Biochemist: Our target is calmodulin-like protein 7 from Pectinidae, possibly just one domain: MANTNILTADDLKRIKTTFREIDGNGDGRLTKHELKRACKTMGVRVKREHMTSMLSSMEKCEKEYLTFREFDAFMRDVLEAQIVEDRYLKDVFASMDENGDGHATHDEIAKALGISLDVALEMIGDADKNGDGKLNFKEFTELYRRQND

The starting design is a 72-residue minibinder: SLYDKFYFALRFLIGYFEGEEMFEEIEKDVKEFRKQGLSDKEIAKELIKKYKKQGKSKVVELLKDIADHKFN

Backbone model:
């Protein structure tokens, strides 16, 4: 993975700082619980599959701890995936918001997703809080992210 | 990178209606079928067959909707 292509120096510094803060006894190792706490501290959304995959790998290898090197590799993958996802969501929404007013109609969303309007209305009805038949970017991303938490 | 529309539709719909665990099962299947060289259209057919056999009627409905609107 070419994670150095989109991660900033600040991102890389945050990974190091977070590890040091969570590694309270300074032994250079994080437990499973400390890994979860580190992700919260960094404010990243870790996809369930990434967390499950890392935890399963630790169980299969009978590891109780992550080294910094393993944590760093994991967090780089997580951050890169999040950045790519956020860029994609922005691009998708921008393509739906033809007049640039910050809103997309339900049928524009259905077209962008490649689904029937009926399914789209069933799915996004709760996200349309004011019932005006439109979603803003925040509502759109909350709908998307809620399913992936 | 690229964020393919088939994957996005599955993530959005299955995750919303059936939950994260169901999407993760389907995602695992999609990744495996792609390794075997199946097209996304072929993958949709395989998923419909699998989940119909398991009686997962909502999952089948969503997969058919995706297949009908992305591949036709």
């Amino acid at each position: 993975m070419a994670n150095t292509n989109i991660l900033t120096a600040d991102d890389l510094k945050r990974i190091k700082t977070t590890f040091r803060e969570i590694d309270g006894n300074g032994d250079g190792r994080l437990t499973k619980h400390e890994l979860k706490r580190a992700c919260k501290t960094m404010g990243v959304r870790v996809k369930r599959e990434h967390m499950t995959s890392m935890l399963s790998s630790m169980e299969k290898c009978e590891k109780e701890y992550l080294t910094f090197r393993e944590f760093d590799a994991f967090m780089r993958d997580v951050l890169e995936a999040q950045i790519v996802e956020d860029r994609y969501l922005k691009d998708v929404f921008a393509s739906m918001d033809e007049n640039g007013d910050g809103h997309a109609t339900h049928d524009e969303i259905a077209k962008a997703l490649g689904i029937s309007l009926d399914v789209a209305l069933e799915m996004i009805g709760d996200a349309d809080k004011n019932g005006d038949g439109k979603l803003n970017f925040k509502e759109f991303t909350e709908l998307y992210r809620r399913q992936n938490d | 990178s690229l964020y393919d529309k088939f994957y996005f539709a599955l993530r959005f719909l299955i995750g919303y209606f059936e939950g994260e665990e169901m999407f993760e099962e389907i995602e695992k299947d999609v990744k495996e079928f792609r390794k075997q060289g199946l097209s996304d259209k072929e993958i949709a057919k395989e998923l419909i067959k699998k989940y119909k056999k398991q009686g997962k009627s909502k999952v089948v409905e969503l997969l058919k909707d995706i297949a009908d609107h992305k591949f036709n």

Where does it sit?

Structural biologist: Its first helix lies against a hydrophobic surface including target residues L113, I115, M123 and Y144. Helix 2 faces the target's R48, and helix 4 its G114–S116 loop. All structures and binding effects here are computed, not observed. We compare each variant with the reference, the best design so far.

Biochemist: What do the binder replacements L13F and H69Y do?

Structural biologist: Computed binding goes down. In the reference, L13 touches the target's I115, V119 and M123, and H69 rests on the loop. The variant cannot be placed reliably; either larger side chain might crowd the interface.

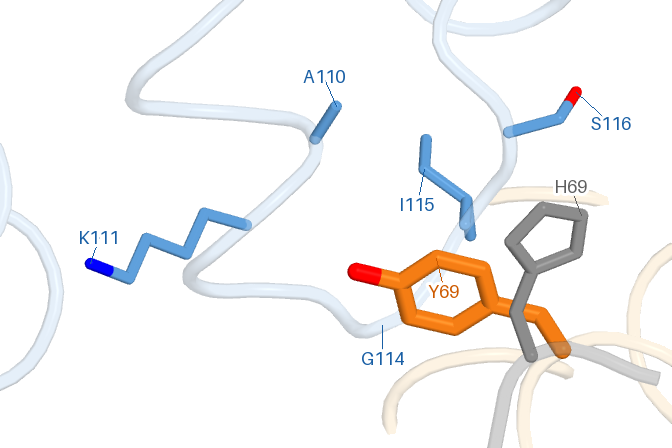
H69Y near target G114, I115 and S116, with the old side chain gray, the new one orange and target residues blue. Here and below, any dashes link polar atoms that lie close in one sampled model; the text goes by what most predictions agree on, which may be fewer bonds.

Biochemist: And L13V with G19S?

Structural biologist: The pair is predicted to be beneficial and becomes the reference. V13 keeps target I115 and V119 but leaves M123, while binder A9 gains contact with target L113. The smaller valine may let the helix settle closer, although S19, in a loop without lasting target contact, could also contribute.

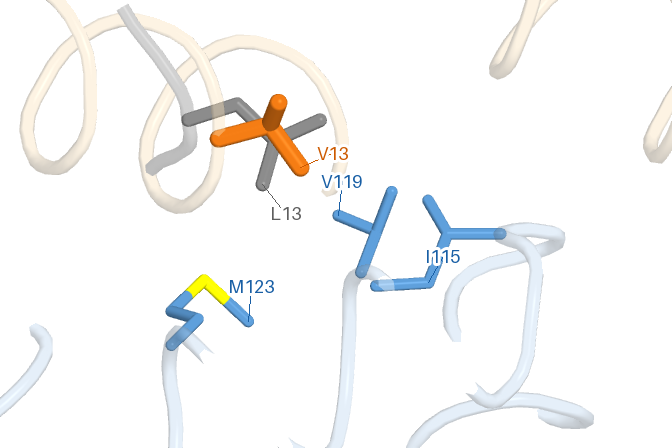
L13V with target I115, V119 and M123.

Biochemist: What about K5F, F8L and G15N, along helix 1?

Structural biologist: Computed binding goes up, so all three carry forward. K5 only grazed the target, whereas F5 lays its hydrophobic ring against A112 and L113. L8 retains target Y88, V92 and Y144, giving up L89. N15 adds a hydrogen bond to the target's R146 backbone, which glycine has no side chain to make. The credit cannot be divided.

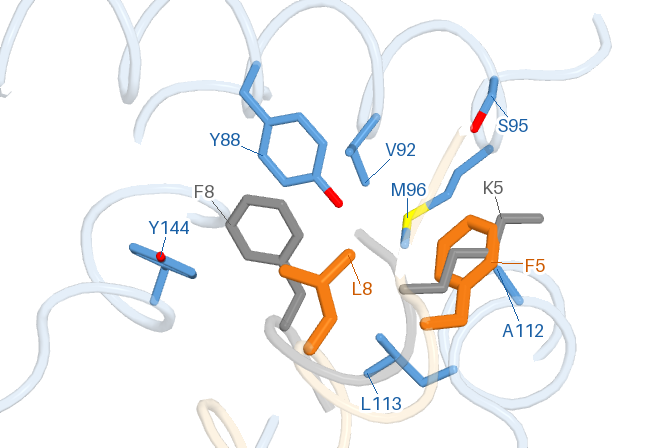
F8L and K5F with target Y88, V92, A112, L113 and Y144.

Biochemist: Suppose we add V13T and E18L.

Structural biologist: That is predicted to be neutral, and the reference stays. The more polar T13 keeps target I115 but loses V119. L18 makes a backbone hydrogen bond to target N148, where E18 had no lasting contact. The loss and gain may cancel.

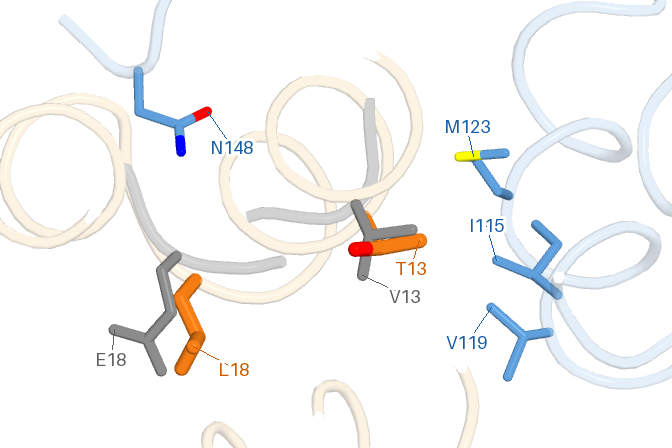
V13T and E18L with target I115, V119 and N148.

Biochemist: How do L2Q and K70Q fare?

Structural biologist: They are predicted to be helpful, giving a new reference. Neither residue at position 2 engages the target steadily. In helix 4, Q70 touches target G114 and hydrogen-bonds to the L113 backbone, just as lysine did. Binder E20 and D65 gain hydrogen bonds to the backbones of target R48 and S116, but the replaced residues' own contacts don't explain the improvement.

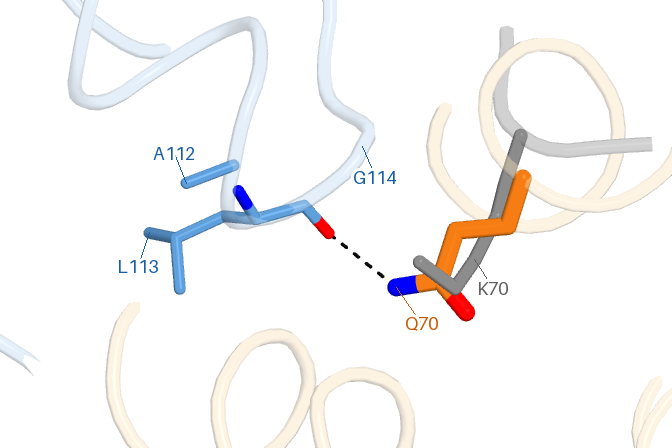
K70Q with target A112, L113 and G114.

Biochemist: What happens with A9I and E24D?

Structural biologist: Computed binding goes down sharply. Binder A9 sat against target L113, and E24 formed a salt bridge with R48; now the binding arrangement is uncertain. Isoleucine may be too bulky, or aspartate too short.

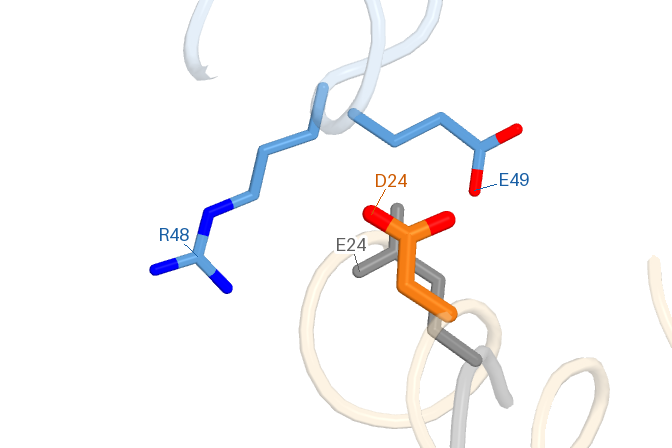
E24D with target R48 and E49.

Biochemist: And F12L, E20D and I66L together?

Structural biologist: They are predicted to be deleterious. Binder F12 reaches target L113, M123, F140, L143 and Y144; leucine misses F140, perhaps underfilling that pocket. D20 trades a hydrogen bond to the target's R48 backbone for a salt bridge with that arginine. Position 66 stays at the fringe.

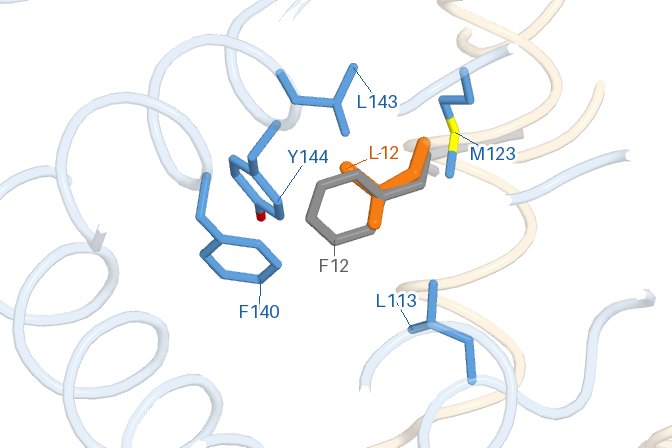
F12L with target L113, M123, F140, L143 and Y144.

Biochemist: What does A9L do alongside F17L?

Structural biologist: The combination is predicted to be very harmful. It replaces the alanine against target L113 and the ring covering V119, E122 and M123. No dependable placement emerges, so the new contacts are unknown.

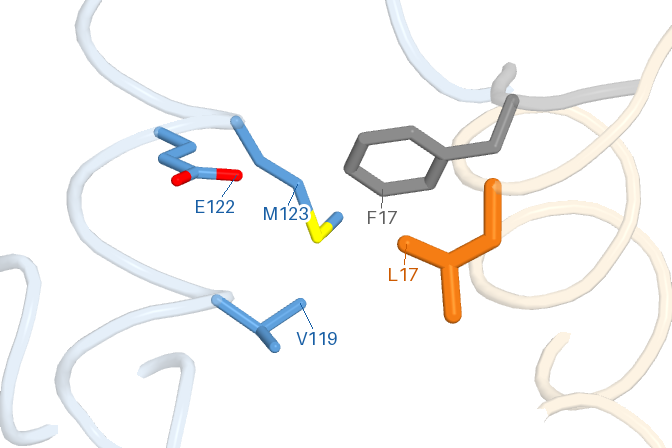
F17L with target V119, E122 and M123.

Biochemist: And A9S with that same F17L?

Structural biologist: Computed binding again goes down steeply, though the complex can be modelled. S9 still touches target L113, while L17 loses V119. Only position 9 differs from the previous variant, suggesting that bulk there disrupts docking. The drop here could reflect serine's polarity, the missing ring, or both.

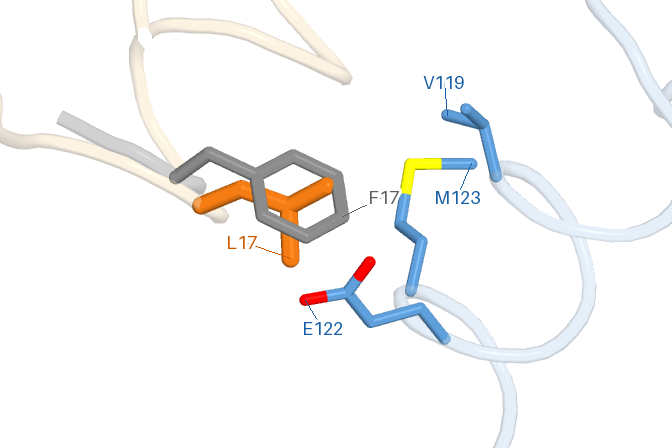
F17L, from the A9S variant, with target V119, E122 and M123.

Biochemist: What of Y3H and D65L?

Structural biologist: These are predicted to be strongly deleterious. Y3, in the binder's opening loop, contacts target Y88, D91 and V92 and hydrogen-bonds to the D91 backbone; histidine keeps only V92. Leucine cannot reproduce D65's hydrogen bonds to target S116 and loses steady contact. Both flanks of the interface appear to loosen.

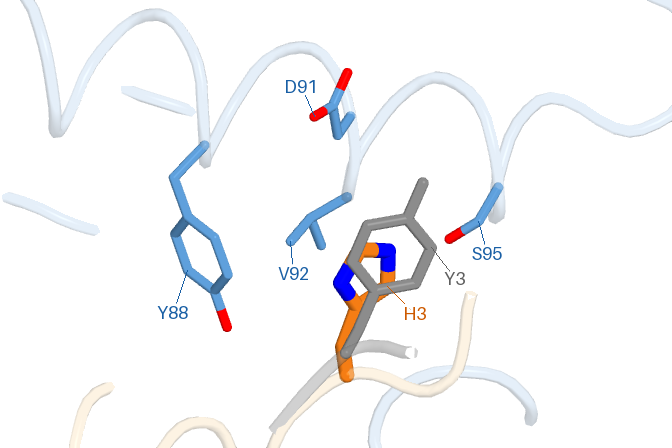
Y3H with target Y88, D91, V92 and S95.

Biochemist: How about Y3F, Y16F and F17Q?

Structural biologist: Computed binding goes down. Both new phenylalanines preserve the tyrosines' packing but lack hydroxyls: F3 loses the hydrogen bond to target D91, and F16 those to D126 and the E122 backbone. Q17 hydrogen-bonds to E122 but gives up the ring's packing, including against V119 and M123. Any of these losses could matter.

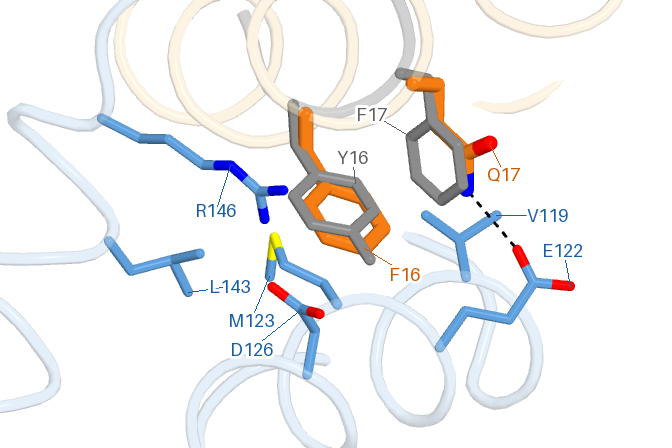
Y16F and F17Q with target V119, E122, M123 and D126.

Biochemist: And Y16L with E21D?

Structural biologist: This variant is predicted to be harmful. L16 keeps target M123 and R146 but loses E122 and D126, hydrogen bonds included. In helix 2, the shorter D21 retains the salt bridge to target R48 without the packing. That acidic patch beside M123 probably suits a ring with a polar tip.

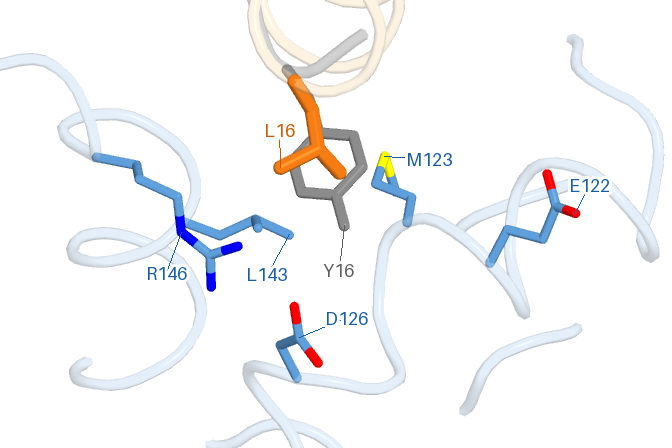
Y16L with target E122, M123, D126 and R146.

Biochemist: What comes of Y3E, F5Y and F17I?

Structural biologist: A large drop in computed binding. E3 loses the tyrosine's contacts and puts negative charge near target D91, probably causing repulsion. Y5 gains a hydrogen bond to target S95 but leaves L113, and I17, like leucine earlier, misses V119.

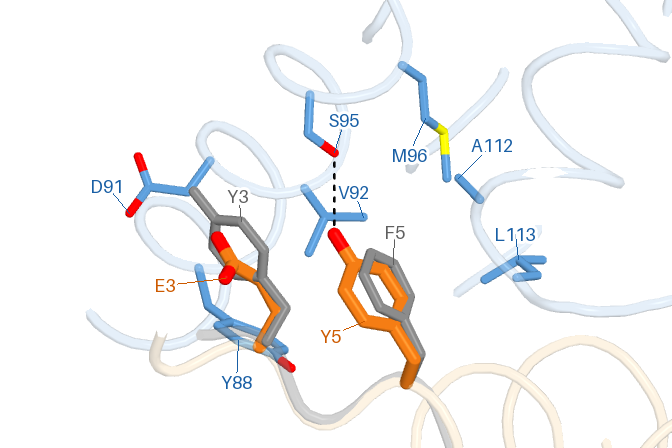
Y3E and F5Y with target Y88, D91, S95, A112 and L113.

Biochemist: And R11E, Y16P and F17R?

Structural biologist: They are predicted to be severely deleterious. Binder R11 lay against target Y144 and hydrogen-bonded to its backbone, while Y16 and F17 covered M123. The variant's position is now unresolved. Proline could distort helix 1, but the charge reversal and lost rings are also suspects.

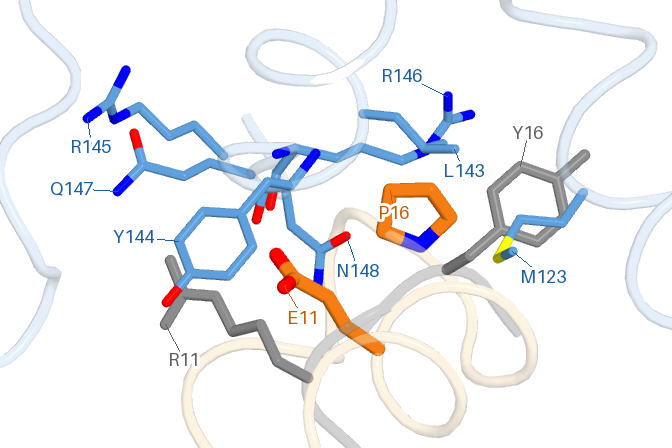
Y16P and R11E, laid onto the earlier design's pose, with target M123, Y144 and R146.

Biochemist: What about R11D with E21Q?

Structural biologist: Computed binding goes down. D11 still touches target Y144, but its hydrogen bond is no longer to the backbone. Uncharged Q21 stays against target R48 without the salt bridge, and binder N15 loses its bond to R146. Weaker charge pairing may contribute.

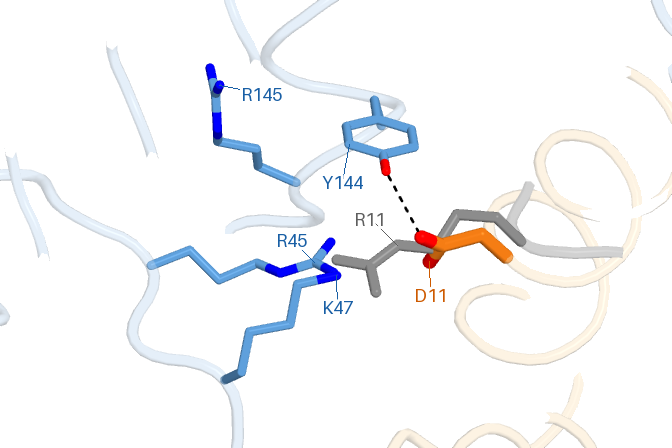
R11D with target K47, Y144 and R145.

Biochemist: And R11F with F12L?

Structural biologist: The pair is predicted to be harmful. F11 touches target Y144 and Q147 but cannot make arginine's hydrogen bond. L12 loses F140 again, and also L143. That fits a pocket preferring the larger ring, although F12L never appears alone.

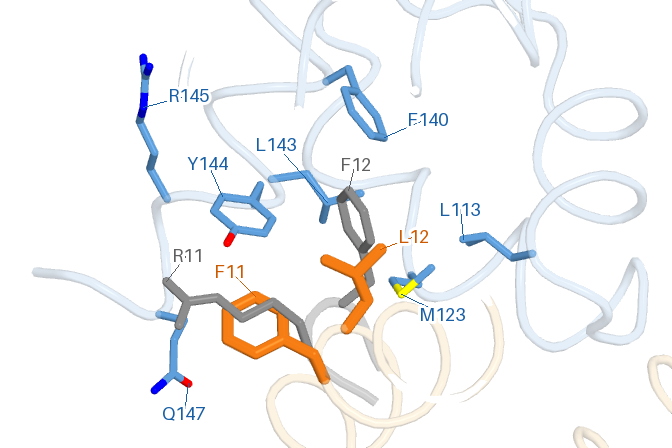
F12L and R11F with target F140, L143, Y144 and Q147.

Biochemist: So which design is best overall?

Structural biologist: The one carrying L2Q, K5F, F8L, L13V, G15N, G19S and K70Q, with a confidently modelled interface and computed binding far above the start: SQYDFFYLALRFVINYFESEEMFEEIEKDVKEFRKQGLSDKEIAKELIKKYKKQGKSKVVELLKDIADHQFN

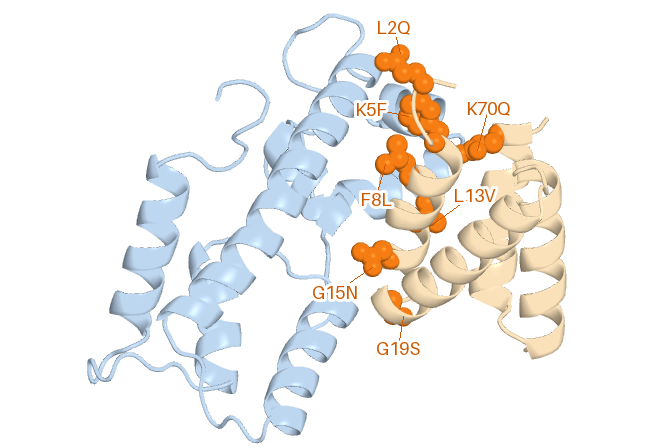
The final complex, with the target pale blue, the binder pale orange and side chains differing from the start as orange spheres.

Biochemist: What does this target want from a binder?

Structural biologist: The predictions favor a hydrophobic helix face with carefully matched sizes: aromatic F12 reaching target F140, F5 against L113, F17 over V119 and M123, leucine at 8, and compact A9 and V13. Around it they favor hydrogen bonding from binder Y3, R11, N15 and Y16 to target D91, Y144, R146 and D126, respectively. Binder glutamates 20, 21 and 24 engage target R48, while D65, H69 and Q70 hold the L113–S116 stretch.

Because the replacements come in groups, individual preferences remain inferences. The predictions argue against bulk at binder position 9, removing the rings at 12, 16 and 17, negative charge beside target D91, and stripping the hydrogen-bonding groups from the interface's rim.